# Side-chain swaps in a nanobody against a DUF5655 protein

The surface this nanobody covers, on a bacterial DUF5655 domain-containing protein, is made mostly of beta strands, along with a short acidic loop. The strands mix charged side chains with tyrosines and small hydrophobic residues. All structures and binding effects here are computational predictions, not measurements.

Target sequence: MIEDYLDGEIQELVVCHIISSFEVVKRECGEDDGYLRIKCMVSNGDILEFAEYIRIIKNMVHLETYSFHWQVATGKLLRRWDNVKHHKNVATYPYHLHLSDDEVIDSEPMNLKKVLAEIGKVLQIQKSEEKR

Starting nanobody: EVQLVESGGGLVQAGGSLRLSCAASGFEVSSFIMDWYRQAPGKQRVVVASILPRGSTNYSNSVKGRFTISRDNAKNTVYLQMNSLKPEDTAVYYCAADDFAAIGTDNLLYWGQGTQVTVSS

In silico complex, binder last:
């Protein structure tokens, strides 16, 4: 179940046309939890690096914690989606979209498929604005 | 606020054993994926062992069967028991915590300062 979920996510990257290449940085399978961290090259030269912690709860796979970090090749943040808790013992459950180091807004819950779709939308707009 | 301090490195003959310790502060080791990495001279830093929050362990092929990662939650400490050491195990060993609160990809891991392990033939 964990292994199948992680393999399914890697397959999502394999078939995604906006991902030109990717490196599996870490893949850890436990009995009822798992972790995946992957660094991707986007077709326009951007970088998407993400990490996911998943758990089995009531025989269902849940994406418990995630961070999806999209940046230009030189390191400037474009967008980051996360639901990561801070060490300060605040048990809040807000989903975040970071538009810069200082600008954070609410987000719907995200997953790899949704993030890839959002990036694809932005890339389509860029292609439409390029003149031949 | 988050700190990881490795200890237990040293010089040892091939076939020998060492036990590395990683004392953590600022977080609970049982709430994070905890890793041991190593960096041989002139090489990239690579993971050799991991322990997940629920206690499952994973190892690189080069150390599987010889190294054992464990943790003591009461002491907030992670260990690496290294047996049957070989000269190719010579490296700086780093403890790392995979912090899901990280803001960017470069900040997903917290690192200790490292401890040198040298295995002589």

Numbering runs sequentially along each chain rather than following an antibody scheme. Every swap is in the binder, in its CDR binding loops, and each round is compared with the parent sequence, the best design so far.

## Round 1: F100M and A102S

What happens when CDR3 trades phenylalanine for methionine and alanine for serine?

Result: Predicted affinity is higher, and both swaps enter the parent sequence. M100 keeps the ring's contacts with target Y35 and Y53 but loses T65. Position 102, previously without a steady partner, makes a backbone hydrogen bond to target R37. Either swap could be responsible.

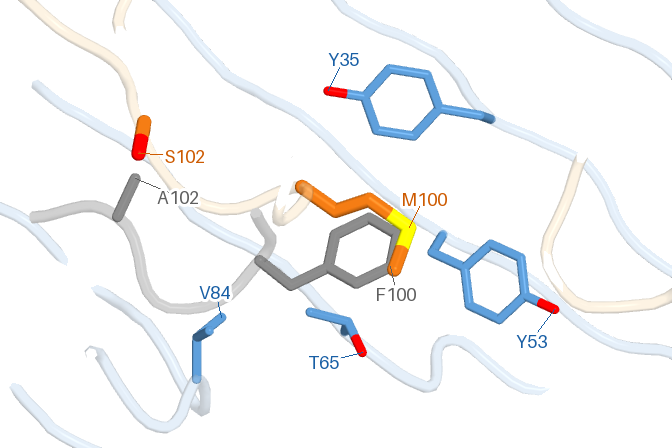
F100M and A102S near target Y35, Y53 and T65, with old side chains gray, new ones orange and target residues blue. Here and below, any dashes link polar atoms that lie close in one sampled model; some don't hold up in repeat predictions, and the text doesn't count them.

## Round 2: S50R

Does arginine suit position 50 of CDR2?

Result: Predicted affinity is about the same, so serine stays. Its hydrogen bond to target E28 becomes a salt bridge, but arginine also sits near the positive target K26, which loses its salt bridge with binder D35. These effects may cancel.

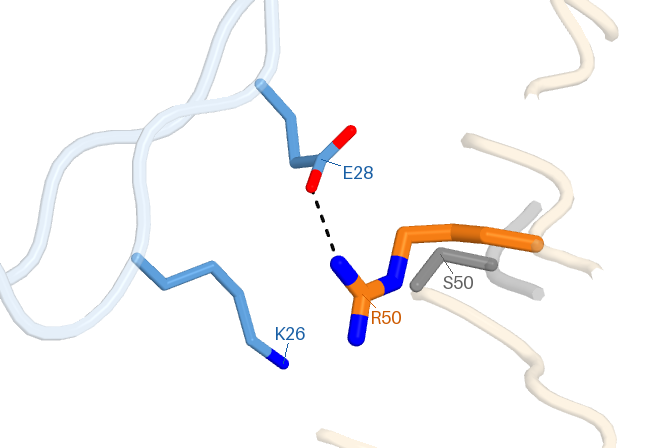
S50R beside target K26 and E28.

## Round 3: R54W and N58S

How does CDR2 fare with tryptophan at 54 and serine at 58?

Result: The pair is expected to hurt and is dropped. W54 still lies against target D33 and R55 but lacks arginine's salt bridge to D32. S58, like asparagine, hydrogen-bonds to target E28. The lost bridge, the bulky ring or the shorter serine could each contribute.

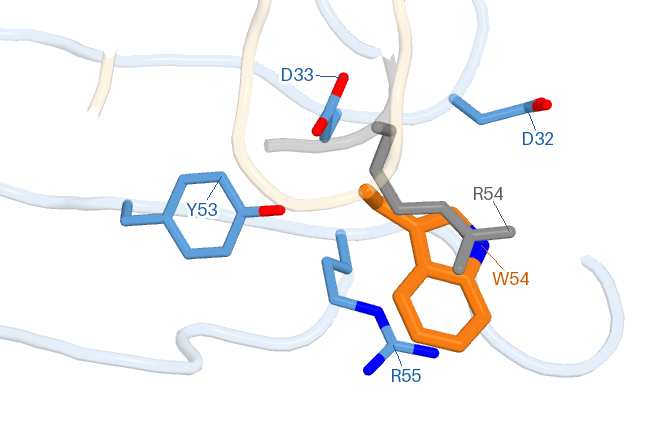
R54W among target D32, D33, Y53 and R55.

## Round 4: S50T and L52F

What about enlarging two CDR2 side chains?

Result: Predicted affinity is lower, and neither swap is kept. T50 preserves the hydrogen bond to target E28, and F52 adds target G34 and Y53 to leucine's contacts. However, binder R54 lets go of target D33, and binder S56 of target G30, suggesting that the bulk displaces the loop.

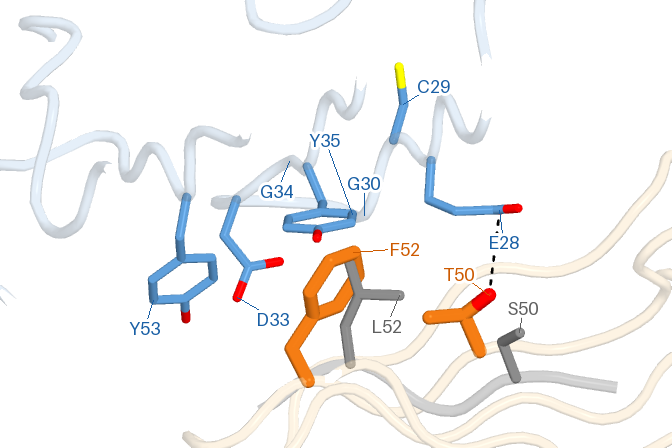
S50T and L52F with target E28, D33, G34 and Y53.

## Round 5: S50Q

Can glutamine stand in for serine in CDR2?

Result: This swap is expected to hurt, so S50 remains. Glutamine keeps the hydrogen bond to target E28 and adds packing against it. The contacts do not explain the decline.

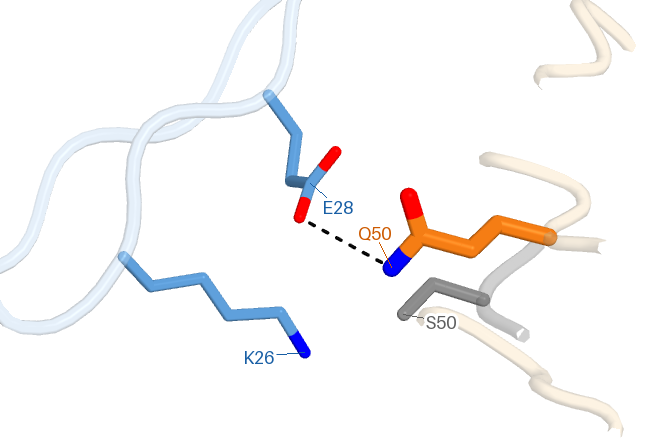
S50Q next to target K26 and E28.

## Round 6: G104Q

What does giving a CDR3 glycine a side chain do?

Result: Little change in affinity is predicted, and the parent sequence stands. Glycine only grazes target E49, H69 and Q71, and glutamine merely brushes R37. A new backbone hydrogen bond between binder A101 and target S67 brings no evident benefit.

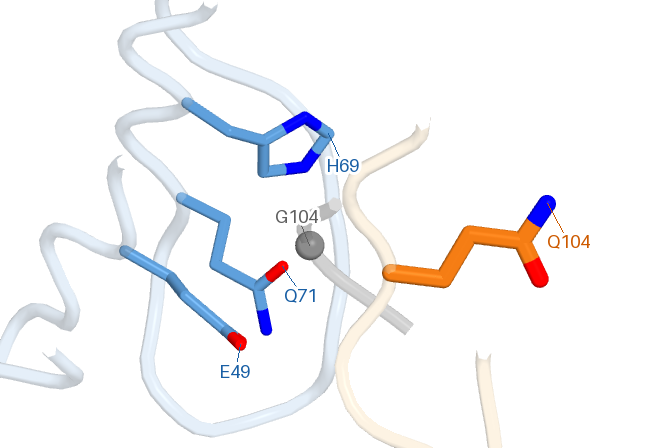
G104Q with target E49, H69 and Q71.

## Round 7: A101L

How does a larger hydrophobic residue do at CDR3 position 101?

Result: Predicted affinity holds level, so alanine stays. Leucine retains the contact with target V84 and also reaches T65, apparently too small an addition to matter.

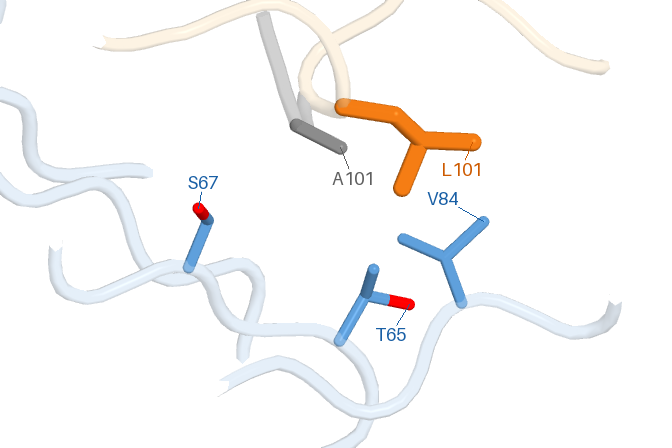
A101L near target T65, S67 and V84.

## Round 8: N58D and A101L

What if that leucine comes with an aspartate in CDR2?

Result: The pair is expected to be neutral and is set aside. L101 again adds target T65. D58 exchanges asparagine's hydrogen bond to target E28 for one to the C29 backbone, while binder S56 gains one to the target D32 backbone. These may offset repulsion between D58 and E28.

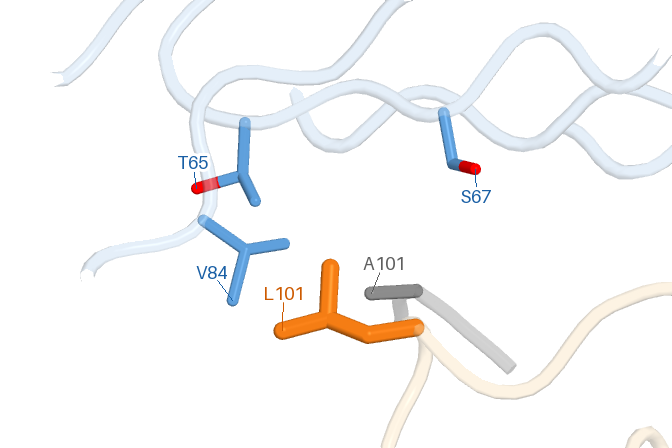
The A101L half of the pair, with target T65, S67 and V84.

## Round 9: R54L and S56G

What follows from replacing two polar CDR2 residues with leucine and glycine?

Result: Predicted affinity barely moves, and the parent sequence is unchanged. L54 loses the salt bridge to target D32 but still rests against D33 and R55. G56 gives up serine's hydrogen bond to the target E31 backbone. Removing the positive charge beside target R55 may compensate.

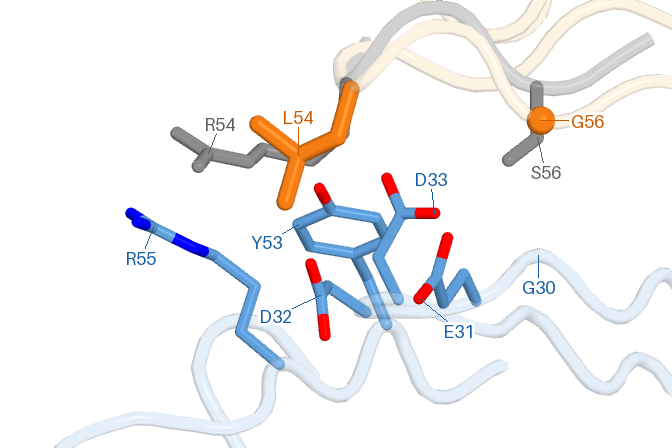
R54L and S56G with target G30, E31, D32, D33 and R55.

## Round 10: S56K

Does a positive charge suit CDR2 position 56?

Result: Lysine is expected to hurt and is left out. It still touches target G30 but loses the hydrogen bond to the E31 backbone, and forms no salt bridge despite the acids nearby. Round 9 lost that bond at no net cost, so lysine's length may also count against it.

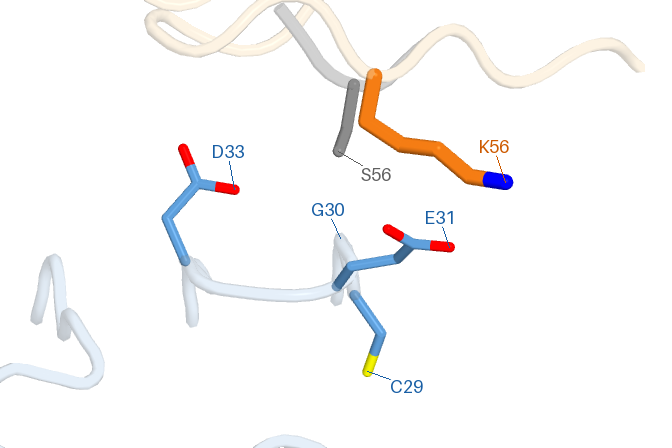
S56K beside target C29, G30, E31 and D33.

## Round 11: S56K and S102D

How does the same lysine fare alongside an aspartate in CDR3?

Result: Predicted affinity is lower, so both serines stay. K56 again lacks the bond to target E31, and D102 loses the backbone hydrogen bond to target R37. Extra packing by binder M100 on target A51, E52 and T65 apparently cannot make up the difference.

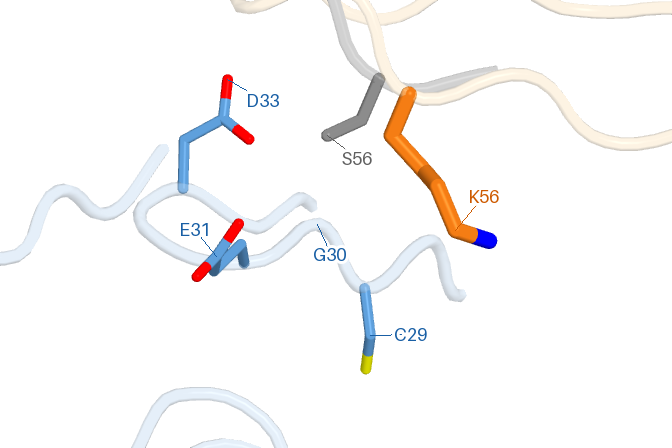
The S56K half of the pair, with target G30, E31 and D33.

## Round 12: L108Y

What does tyrosine do late in CDR3?

Result: The swap is expected to help and joins the parent sequence. Leucine has no steady target contact at this stage, whereas tyrosine lies against target V25 and R37. Its broad ring probably suits both the valine and arginine's long side chain.

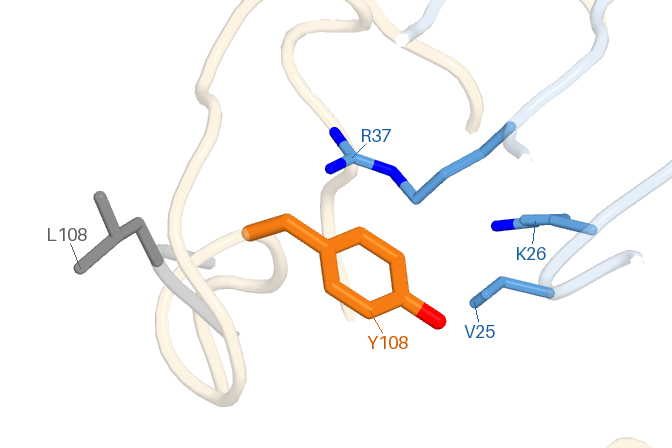
L108Y with target V25, K26 and R37.

## Round 13: N58G

Can CDR2 do without the side chain at 58?

Result: With glycine, predicted affinity is lower, so N58 is retained. The hydrogen bond to target E28 disappears, and binder S56 shifts its bond from the target E31 backbone to D33. Losing an anchor and loosening the loop are both plausible costs.

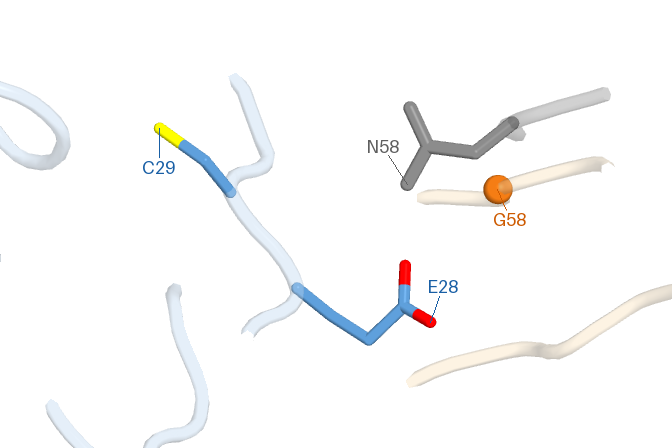
N58G near target E28 and C29.

## Round 14: D98F and A101F

What comes of putting two phenylalanines into CDR3?

Result: Predicted affinity is higher, and both are carried forward. Position 98 gives up a salt bridge to target K26 and a hydrogen bond to Y35, and instead nestles among V25, K26, Y35 and R37. Position 101 leaves target V84 for a patch formed by A51, E52, Y53, T65 and Y66. Broader packing on the strands seems to outweigh the lost polar bonds, though neither swap is tested alone.

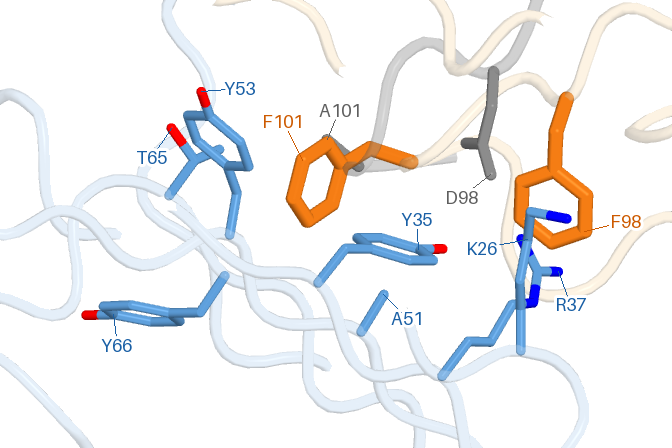
D98F and A101F with target K26, Y35, R37, A51, Y53, T65 and Y66.

## Round 15: P53F and F101I

How do phenylalanine in CDR2 and isoleucine in CDR3 work together?

Result: Predicted affinity is far lower, and both are discarded. I101 abandons the ring's strand patch for target V84. F53 touches target Y53 as proline does, but binder I33 and L52 lose contact with target E28. The vacated patch may be to blame, as may losing proline's hold on the shape of CDR2.

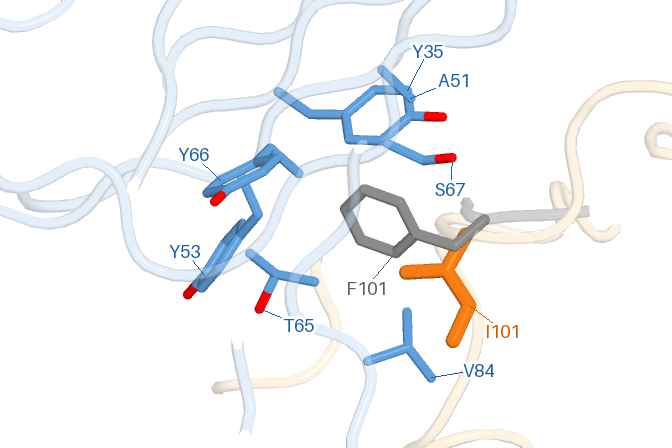
F101I with target A51, Y53, T65, Y66 and V84.

## Round 16: S50I and R54L

What if CDR2 becomes more hydrophobic?

Result: These swaps are expected to hurt, and the parent sequence stands. I50 touches target E28 but cannot replace serine's hydrogen bond. L54 keeps arginine's contacts with target D33 and R55 and adds D32. Since R54L is part of a neutral pair in round 9, isoleucine against a charged glutamate is the likelier cause.

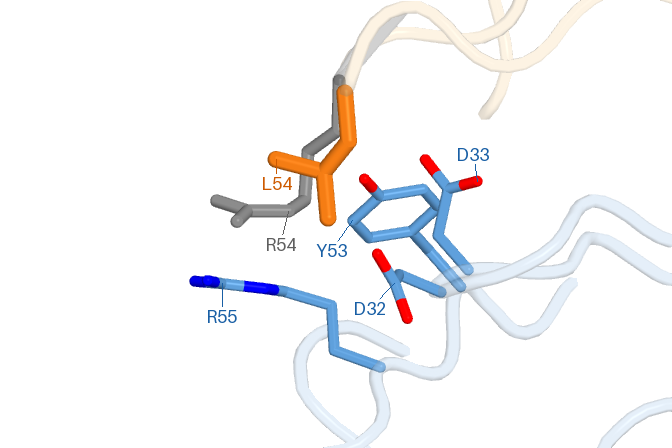
R54L among target D32, D33, Y53 and R55.

## The resulting nanobody

The best design carries D98F, F100M, A101F, A102S and L108Y, all in CDR3. Its predicted affinity is far higher than the starting nanobody's, and its interface is modelled with confidence.

Final sequence: EVQLVESGGGLVQAGGSLRLSCAASGFEVSSFIMDWYRQAPGKQRVVVASILPRGSTNYSNSVKGRFTISRDNAKNTVYLQMNSLKPEDTAVYYCAAFDMFSIGTDNYLYWGQGTQVTVSS

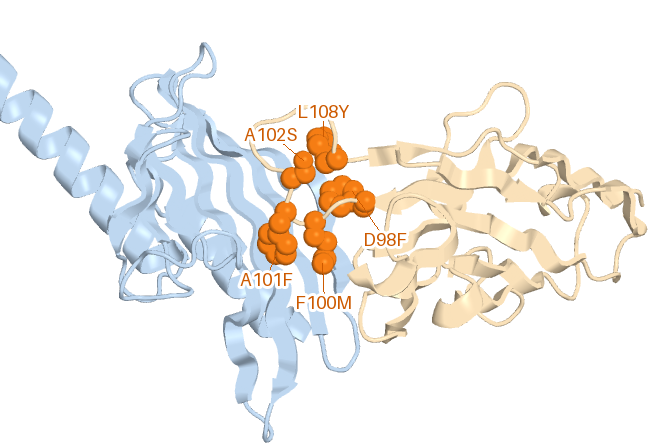
The final complex, with the target pale blue, the binder pale orange and side chains that differ from the start as orange spheres.

## What this target wants

The predictions favor aromatic CDR3 side chains lying across the target's strands. Binder F98 and Y108 share the area around target V25 and R37, while F101 covers the patch around target A51, Y53 and Y66, which neither leucine nor isoleucine fills. Binder M100 and S102, favored as a pair, supply backbone hydrogen bonds to target Y35 and R37.

In CDR2, the predictions favor compact polar residues: binder S50 and N58 facing target E28, and S56 against the acidic loop. Binder R54 seems less essential, as leucine is tolerated there alongside G56.

Avoid extra bulk in CDR2, where no enlargement at 50, 52, 53, 54 or 56 comes with a predicted gain, and avoid glycine at 58. Nor is positive charge near the target's acids enough: arginine at 50 is predicted to be neutral, and lysine at 56 is expected to hurt.